A helical surface that mixes acidic and basic side chains with small nonpolar patches poses a chemical problem: a binder must meet each charge with a suitable partner while fitting closely against the ground between them. Here that surface belongs to an iron-only hydrogenase system regulator from Anaerofustis, possibly a single domain of it, and the binder is an antibody Fv. Every structure and binding outcome below is computed, and none is measured.

Target sequence: MRIAVVSMVLDDPTSVQKEVNEVIGSYKDIIKGRMGVPLPDEDVSIISIAVVGEVDMINAFTGRLGKIPNVQVKTSFSKKEI

Starting design: VH: QVQLQESGPGLVKPSETLSLTCTVSGGSMSDKDIIWTWIRQSPGKGLEWIGHIHADGFTIYNPSLKSRLTISIDTSKTQFSLKLSSVTAADTAIYYCVRRLFSDKPGIWGQGTMVTVSS VL: DIQMTQSPSSLSASVGDRVTITCQASQDVVDFLNWYQQKPGKAPKLLIYDASKLQTGVPSRFSGSGSGTDFTFTISSLQPEDIATYFCQHIVTPLWAFGGGTKVEIK

Computed backbone of the complex, before any changes:
């Protein structure tokens, strides 16, 4: 089991927010917390998600997010293993 | 015990489509935590990851092959497949199918099948 | 895309020698790095996962170390049965990549 933060930047969030939320919902078992910051004047949203899971499951989650147009995804892993 | 076996033509003509099937025995393919993978190895070269498919049909492809590549899954037949269009001699390789469960570190590899692209 | 650079591409050593192979990632892969052994005509076999963890049933003469971008695989005392090609692989992202391989031979 690994600990990570999945960070997303959504360009044009109204066009992609539903699909992003559907992917997040399908991976709820690895999600420990979520923070979102809308920047409506810039037409951007930022989402950070704390996850705990096996690396392959986290990669499945981020792989699905990264295929969504206008969504940039980065993962930061803790060096600690649980 | 789960076993994987690659099958398909060993010889494919240039510009045609390479088509392979991996048949899975001793287990189901419906587990969302399993990644079904194609990997190839060119003669004299290292291993190259081709792509993944999940039980629900979601795919991730190697960007270098993406424009020519289709991976498909049929969980009712316990099979997943590879199609690579417009092949050249550079696509001559041993093709492996691999099952990776996130809790099973080594994965399960097929024995590999040699595909030669030649006139 | 993360690229893996493995060196050397080949080496020859005597039985009992210490053998060292390196792998360098173009970006931080944390410790999500595997080492495989491949004998002729066979599929690769996992030896080391998570940079330094020995897979069940693998002899203790095999070891791995490193984190981030620089990784080392070591055979402490080369045996005749260790003639093989060795590969590193990262899995830190969904886009997996392998090193180019190192062919190990006995003098």
């Amino acid at each position: 089991m690994r600990i990570a933060v999945v960070s997303m930047v959504l360009d044009d969030p109204t066009s992609v927010q539903k699909e992003v939320n559907e992917v997040i919902g399908s991976y709820k078992d690895i999600i420990k917390g979520r923070m979102g910051v809308p920047l409506p004047d810039e037409d951007v949203s930022i989402i950070s998600i704390a996850v705990v899971g096996e690396v392959d499951m986290i990669n499945a989650f981020t792989g699905r997010l990264g295929k969504i147009p206008n969504v940039q995804v980065k993962t930061s892993f803790s060096k600690k293993e649980i | 015990q789960v076993q994987l076996q690659e099958s398909g033509p060993g010889l494919v003509k240039p510009s045609e489509t390479l088509s392979l099937t991996c048949t899975v025995s001793g287990g189901s393919m419906s587990d969302k935590d399993i990644i079904w993978t194609w990997i190839r190895q060119s003669p004299g070269k290292g291993l190259e990851w081709i792509g993944h498919i999940h039980a629900d049909g979601f795919t991730i492809y190697n960007p270098s092959l993406k424009s020519r590549l289709t991976i498909s899954i049929d969980t009712s037949k316990t099979q997943f497949s590879l199609k690579l269009s417009s092949v050249t001699a550079a696509d001559t390789a041993i093709y492996y199918c691999v099952r990776r469960l996130f809790s099973d570190k080594p994965g399960i590899w097929g024995q590999g099948t040699m595909v030669t692209v030649s006139s | 895309d993360i690229q893996m650079t493995q060196s050397p591409s080949s080496l020859s050593a005597s039985v009992g020698d210490r053998v060292t192979i390196t792998c360098q990632a173009s970006q931080d892969v944390v410790d999500f790095l595997n080492w495989y052994q491949q004998k002729p005509g066979k599929a690769p076999k996992l030896l080391i996962y998570d940079a330094s963890k020995l897979q069940t049933g693998v002899p203790s003469r095999f070891s791995g170390s490193g984190s981030g971008t620089d990784f080392t695989f070591t055979i402490s005392s080369l045996q005749p049965e260790d003639i093989a090609t060795y590969f590193c692989q990262h899995i830190v992202t969904p886009l997996w990549a392998f090193g180019g391989g190192t062919k190990v031979e006995i003098k």

Numbering runs sequentially along each chain, not by an antibody convention. Binder residues carry VH or VL, and all others belong to the target. The starting design is the first lead.

Round 1. VH Phe58 lies against Gly63, Arg64 and Lys67, while VL Asp50 forms a salt bridge with Arg2 near the like-charged Glu81. What follows from VH F58P with VL D50Y?

Prediction: Computed binding goes down sharply, and no reliable pose emerges. Losing a broad ring, a charge pair or both could be responsible.

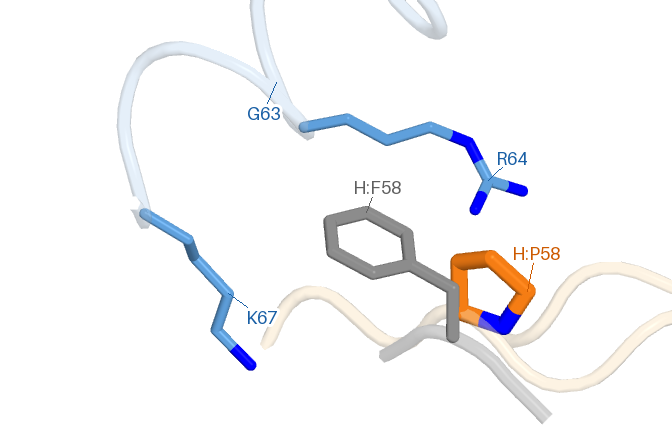
VH F58P, overlaid on the earlier pose, beside Gly63, Arg64 and Lys67, with the old side chain gray, the new one orange and target residues blue. Each close-up shows one of several predicted models, with close polar atoms joined by dashes; the description keeps to bonds found in a majority of the models.

Round 2. VH Phe58 covers the same helical patch, and VH Phe102 rests on Glu54 and Asp56. How do the replacements VH F58H and VH F102H fare?

Prediction: Predicted affinity falls, and the pose is uncertain. Histidine keeps a ring but is smaller and more polar, which may weaken packing at either site.

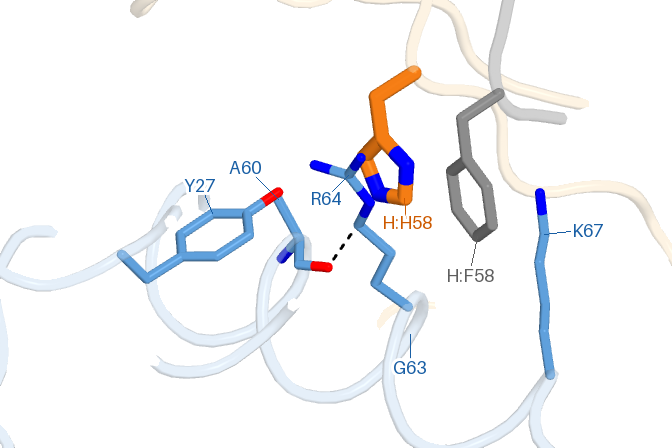
VH F58H with Tyr27, Ala60, Gly63, Arg64 and Lys67.

Round 3. VL Lys53 pairs with Glu81, and VL Ile91 makes a backbone hydrogen bond to Asn59. What do VL K53L and VL I91V do?

Prediction: The pair is predicted to diminish binding greatly, leaving no dependable pose. Valine retains the backbone groups, so the lost charge is a plausible cause, though the shorter side chain may also matter.

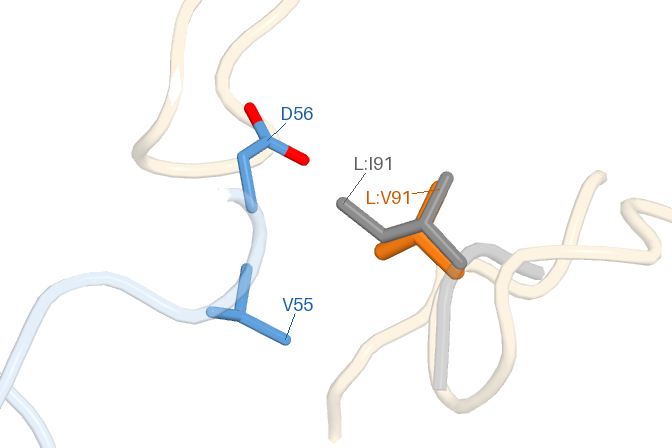
VL I91V, overlaid on the earlier pose, near Val55 and Asp56.

Round 4. VL Phe32 sits against Arg2, Val55 and Phe77, and VL Thr93 has a backbone hydrogen bond to Asn59. What comes of VL F32R with VL T93I?

Prediction: The variant is far inferior by the score and cannot be placed with confidence. Arginine would bring positive charge to a largely nonpolar patch beside Arg2, a likely mismatch, but the isoleucine may share the blame.

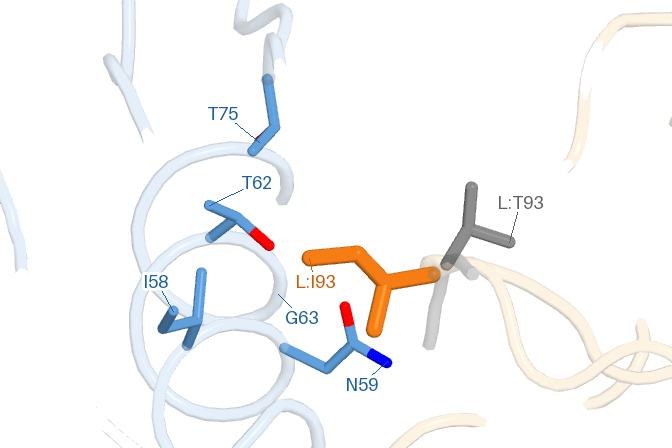
VL T93I, overlaid on the earlier pose, among Ile58, Asn59, Thr62, Gly63 and Thr75.

Round 5. VH His54 contacts Ala60, while VH Arg100 both lies against Asp56 and forms a salt bridge with it. How does binding respond to VH H54L and VH R100K?

Prediction: Predicted affinity rises greatly, and this variant becomes the current lead. VH Lys100 keeps the salt bridge, VH Leu54 only grazes Ala60 and Arg64, and VL Pro94 loses its contact with Gly63. These sparser contacts do not explain the gain. A slimmer cation or a less polar neighbor for Ala60 might help, but neither is tested alone.

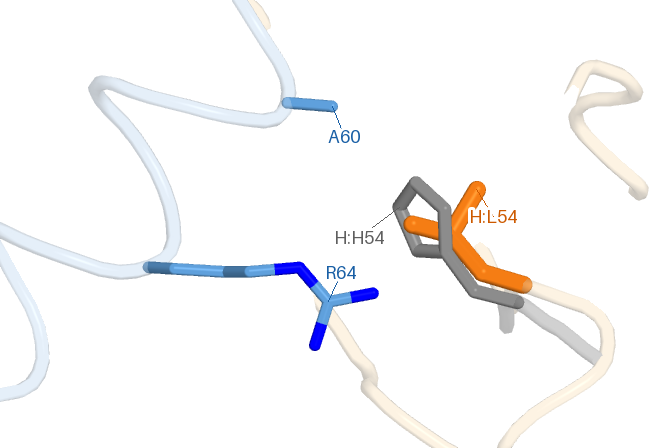
VH H54L beside Ala60 and Arg64.

Round 6. VH Asp31 has no lasting target contact, and VH Ile35 rests against Asp56. What happens with VH D31N and VH I35L?

Prediction: Computed binding goes up, and both replacements join the current lead. VH Asn31 still has no steady partner, and VH Leu35 just brushes Asp56, so the contacts offer no clear reason.

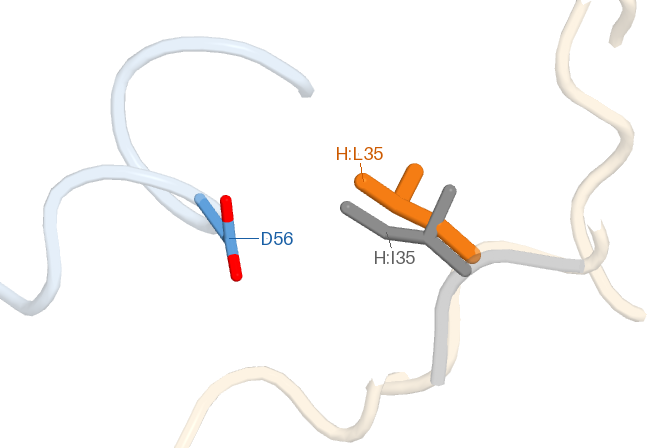
VH I35L next to Asp56.

Round 7. VH Asn31 has no regular contact with the target, whereas VL Phe32 meets Arg2, Val55 and Phe77. What is the effect of VH N31D with VL F32L?

Prediction: Computed binding is about level, so the current lead stays. VH Asp31 finds no steady partner. VL Leu32 keeps Val55 and Phe77 but lets go of Arg2, and VH Phe102 loses a contact with Ala60. Leucine seems sufficient for the nonpolar patch, although the two replacements could offset each other.

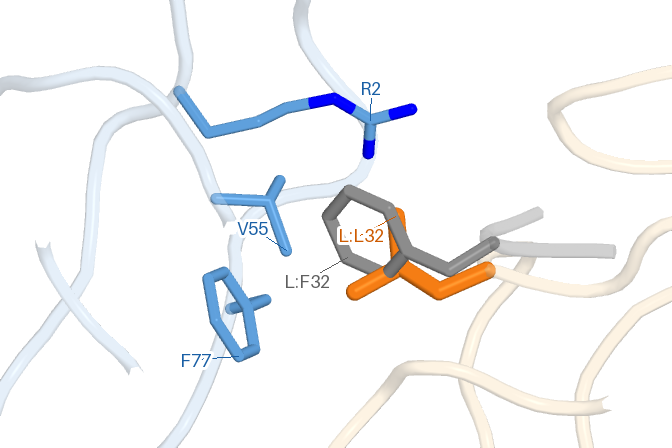
VL F32L with Arg2, Val55 and Phe77.

Round 8. VH Leu101 skims Asp56, and VL Phe32 still covers Arg2, Val55 and Phe77. Where do VH L101Y and VL F32N take the design?

Prediction: Predicted affinity falls steeply, with no trustworthy pose. Like arginine, asparagine is probably too polar for Val55 and Phe77, though the bulky tyrosine could also disturb its loop.

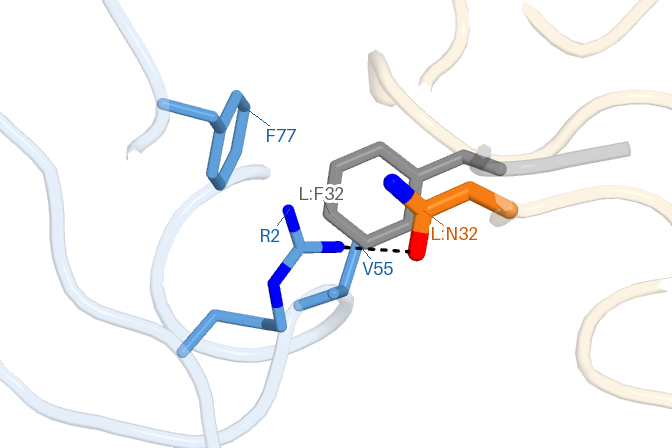
VL F32N with Arg2, Val55 and Phe77.

Round 9. In the current lead, VH Asp33 touches Met57 only lightly, as VH Leu101 does Asp56. What do VH D33N and VH L101A bring?

Prediction: Computed binding is essentially unchanged, and neither is kept. Both new residues make the same faint contacts, suggesting that neither the charge nor the leucine's bulk contributes much.

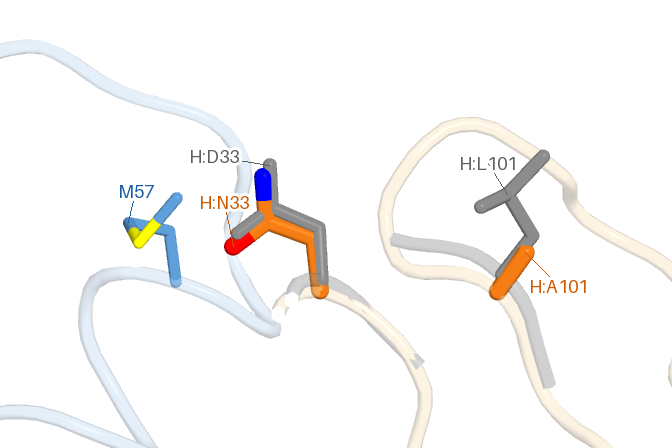
VH D33N and VH L101A, shown with Met57.

Round 10. Neither VH Lys32 nor VH Asp104 has a steady target contact. How do VH K32P and VH D104L affect binding?

Prediction: They are predicted to diminish binding severely, and the pose becomes unreliable. Direct contacts cannot account for this. Proline restricts the backbone and leucine removes a polar group, so either might reshape a binding loop.

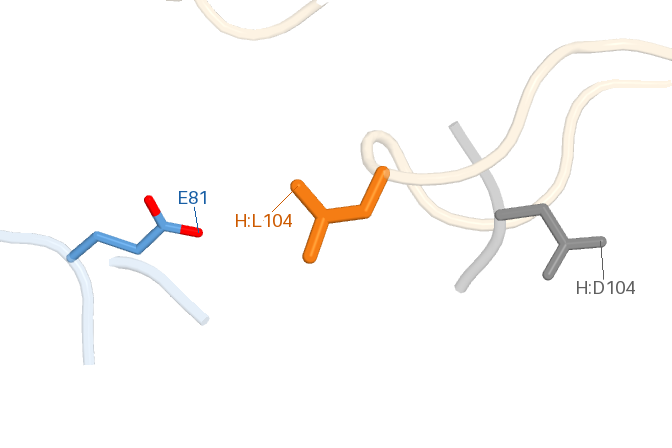
VH D104L, overlaid on the earlier pose, with Glu81.

Round 11. VH Leu54 grazes Arg64, and the backbone hydrogen bond between VL Ile91 and Asn59 is in place. What results from VH L54I with VL I91W?

Prediction: Computed binding goes far down, without a convincing pose. Tryptophan may crowd the helix carrying Asn59. Since valine also appears in a losing pair, this position may need a close size match, though neither case isolates it.

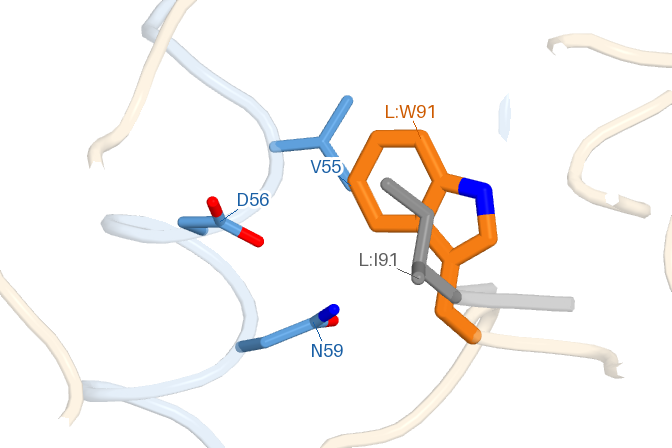
VL I91W beside Val55, Asp56 and Asn59.

Round 12. VH Asp56 forms a salt bridge with Arg64, while VL Thr93 now makes only slight contact with Asn59. How do VH D56E and VL T93P compare with the current lead?

Prediction: The variant is much inferior by the score, and its placement is uncertain. Glutamate keeps the charge but reaches farther, while proline removes a backbone NH and stiffens the loop. Either could upset the fit.

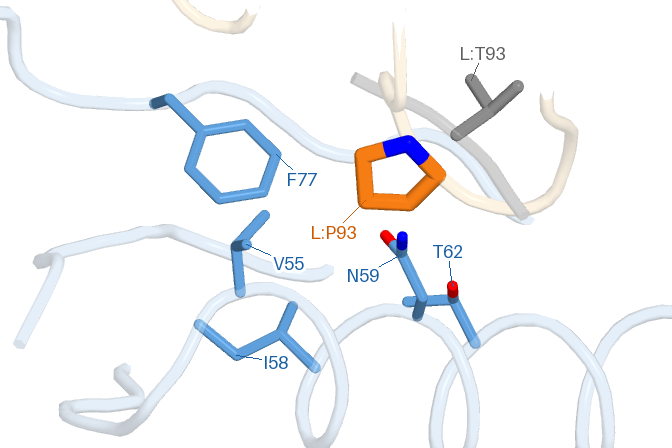
VL T93P among Val55, Ile58, Asn59, Thr62 and Phe77.

Round 13. VL Val92 rests on Phe77, and VL Thr93 brushes Asn59. What follows from VL V92Y and VL T93D?

Prediction: Predicted affinity falls. VL Tyr92 keeps the Phe77 contact and adds a backbone hydrogen bond to Asn59, which VL Asp93 only skims. The contacts do not explain the loss, though added bulk or an unpaired charge may cost more than the bond returns.

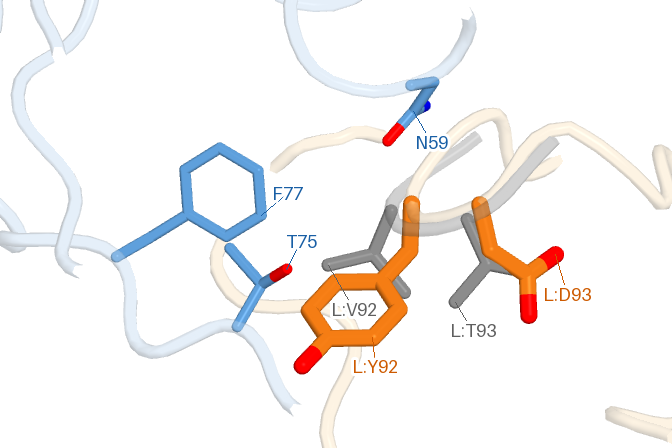
VL V92Y and VL T93D with Asn59, Thr75 and Phe77.

Round 14. VL Phe32 lies against Arg2, Val55 and Phe77, and VL Leu95 has no persistent target contact. What happens when VL F32L accompanies VL L95E?

Prediction: The pair is predicted to boost binding and enters the current lead. VL Leu32 again holds Val55 and Phe77, and VH Phe102 again leaves Ala60. VL Glu95 has no steady partner, but VL Thr93 regains its backbone hydrogen bond to Asn59. The glutamate may help by adjusting that loop, although round 7 also changed VH Asn31 and so gives no clean comparison.

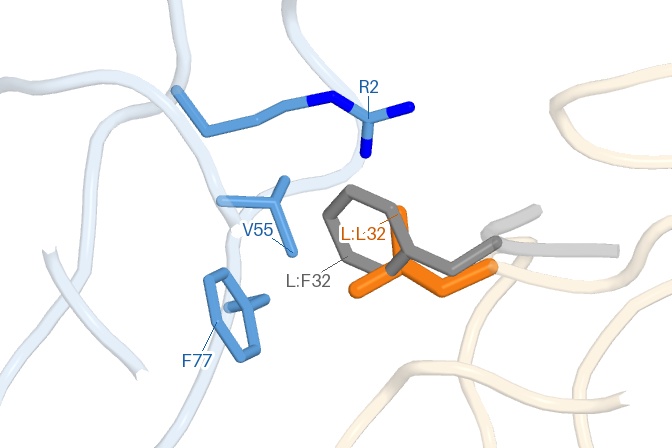
VL F32L against Arg2, Val55 and Phe77.

Round 15. VH Phe102 now lies on Asp56 and Met57, and VL Asp50 pairs with Arg2 near Glu81. What is the outcome of VH F102L with VL D50W?

Prediction: Computed binding goes down heavily. VH Leu102 shifts to Glu54, and VL Trp50 lies against Arg2 and Glu81 with no salt bridge. VH Asp33 and VH Ser103 gain contacts with Met57 and Val55, respectively, but VH Asp104 approaches the like-charged Glu54 and VL Thr93 loses its bond to Asn59. The new packing apparently cannot repay these polar costs.

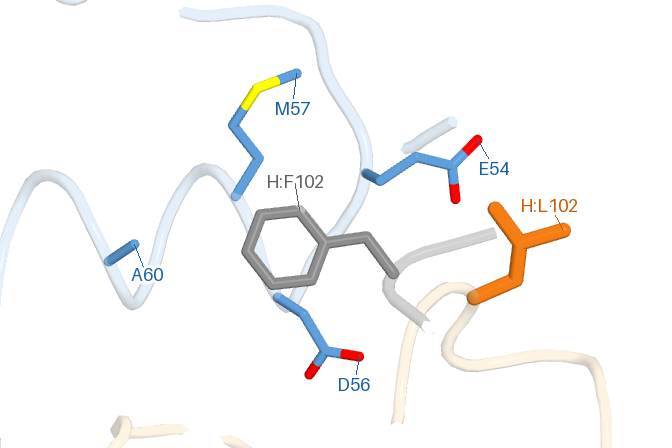
VH F102L with Glu54, Asp56, Met57 and Ala60.

Round 16. VH Asp56 pairs with Arg64, and VH Ile60 lightly touches Gly63. What do VH D56E and VH I60G produce?

Prediction: Predicted affinity falls a long way, and no pose is dependable. This glutamate appears in two losing pairs, hinting that the acid's length matters, but glycine could also loosen the local structure.

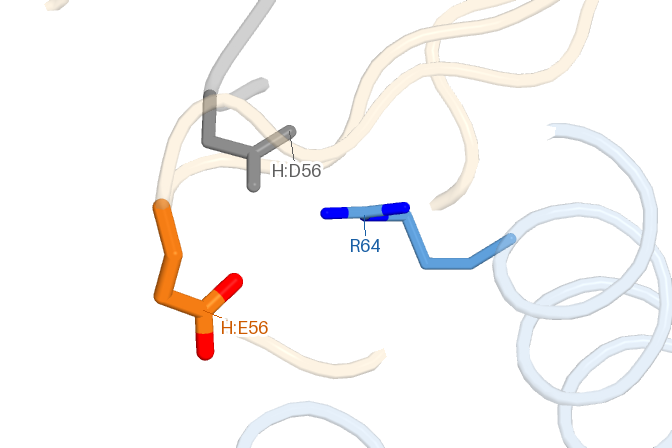
VH D56E beside Arg64.

The best design overall comes from round 14, with a confidently modelled interface and predicted binding far above that of the start. It carries VH D31N, I35L, H54L and R100K, together with VL F32L and L95E.

Final design: VH: QVQLQESGPGLVKPSETLSLTCTVSGGSMSNKDILWTWIRQSPGKGLEWIGHILADGFTIYNPSLKSRLTISIDTSKTQFSLKLSSVTAADTAIYYCVRKLFSDKPGIWGQGTMVTVSS VL: DIQMTQSPSSLSASVGDRVTITCQASQDVVDLLNWYQQKPGKAPKLLIYDASKLQTGVPSRFSGSGSGTDFTFTISSLQPEDIATYFCQHIVTPEWAFGGGTKVEIK

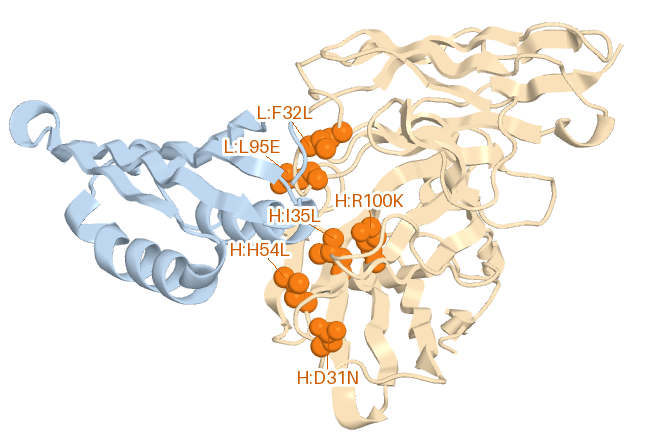
The whole final complex, with the target pale blue, the binder pale orange and side chains that differ from the start as orange spheres.

The predictions favor an opposite charge for each of four target residues: VH Lys100 for Asp56, the short VH Asp56 for Arg64, VL Asp31 and VL Asp50 for Arg2, and VL Lys53 for Glu81. Between these, they favor nonpolar packing. VH Phe58 spreads its ring over Gly63, Arg64 and Lys67, VH Phe102 covers Asp56 and Met57, and VH Leu35 also meets Asp56. Moderate aliphatic side chains, VL Leu32, VL Ile91 and VL Val92, suit the Val55 and Phe77 patch. Backbone hydrogen bonds tie VL Ile91 and VL Thr93 to Asn59, and VH Thr59 to Lys67.

The predictions disfavor polar residues at VL position 32, giving up salt bridges or either VH phenylalanine, large rings at VL positions 91 and 92, and new prolines in the binding loops. Because every round pairs two replacements, these preferences remain inferences about the individual positions.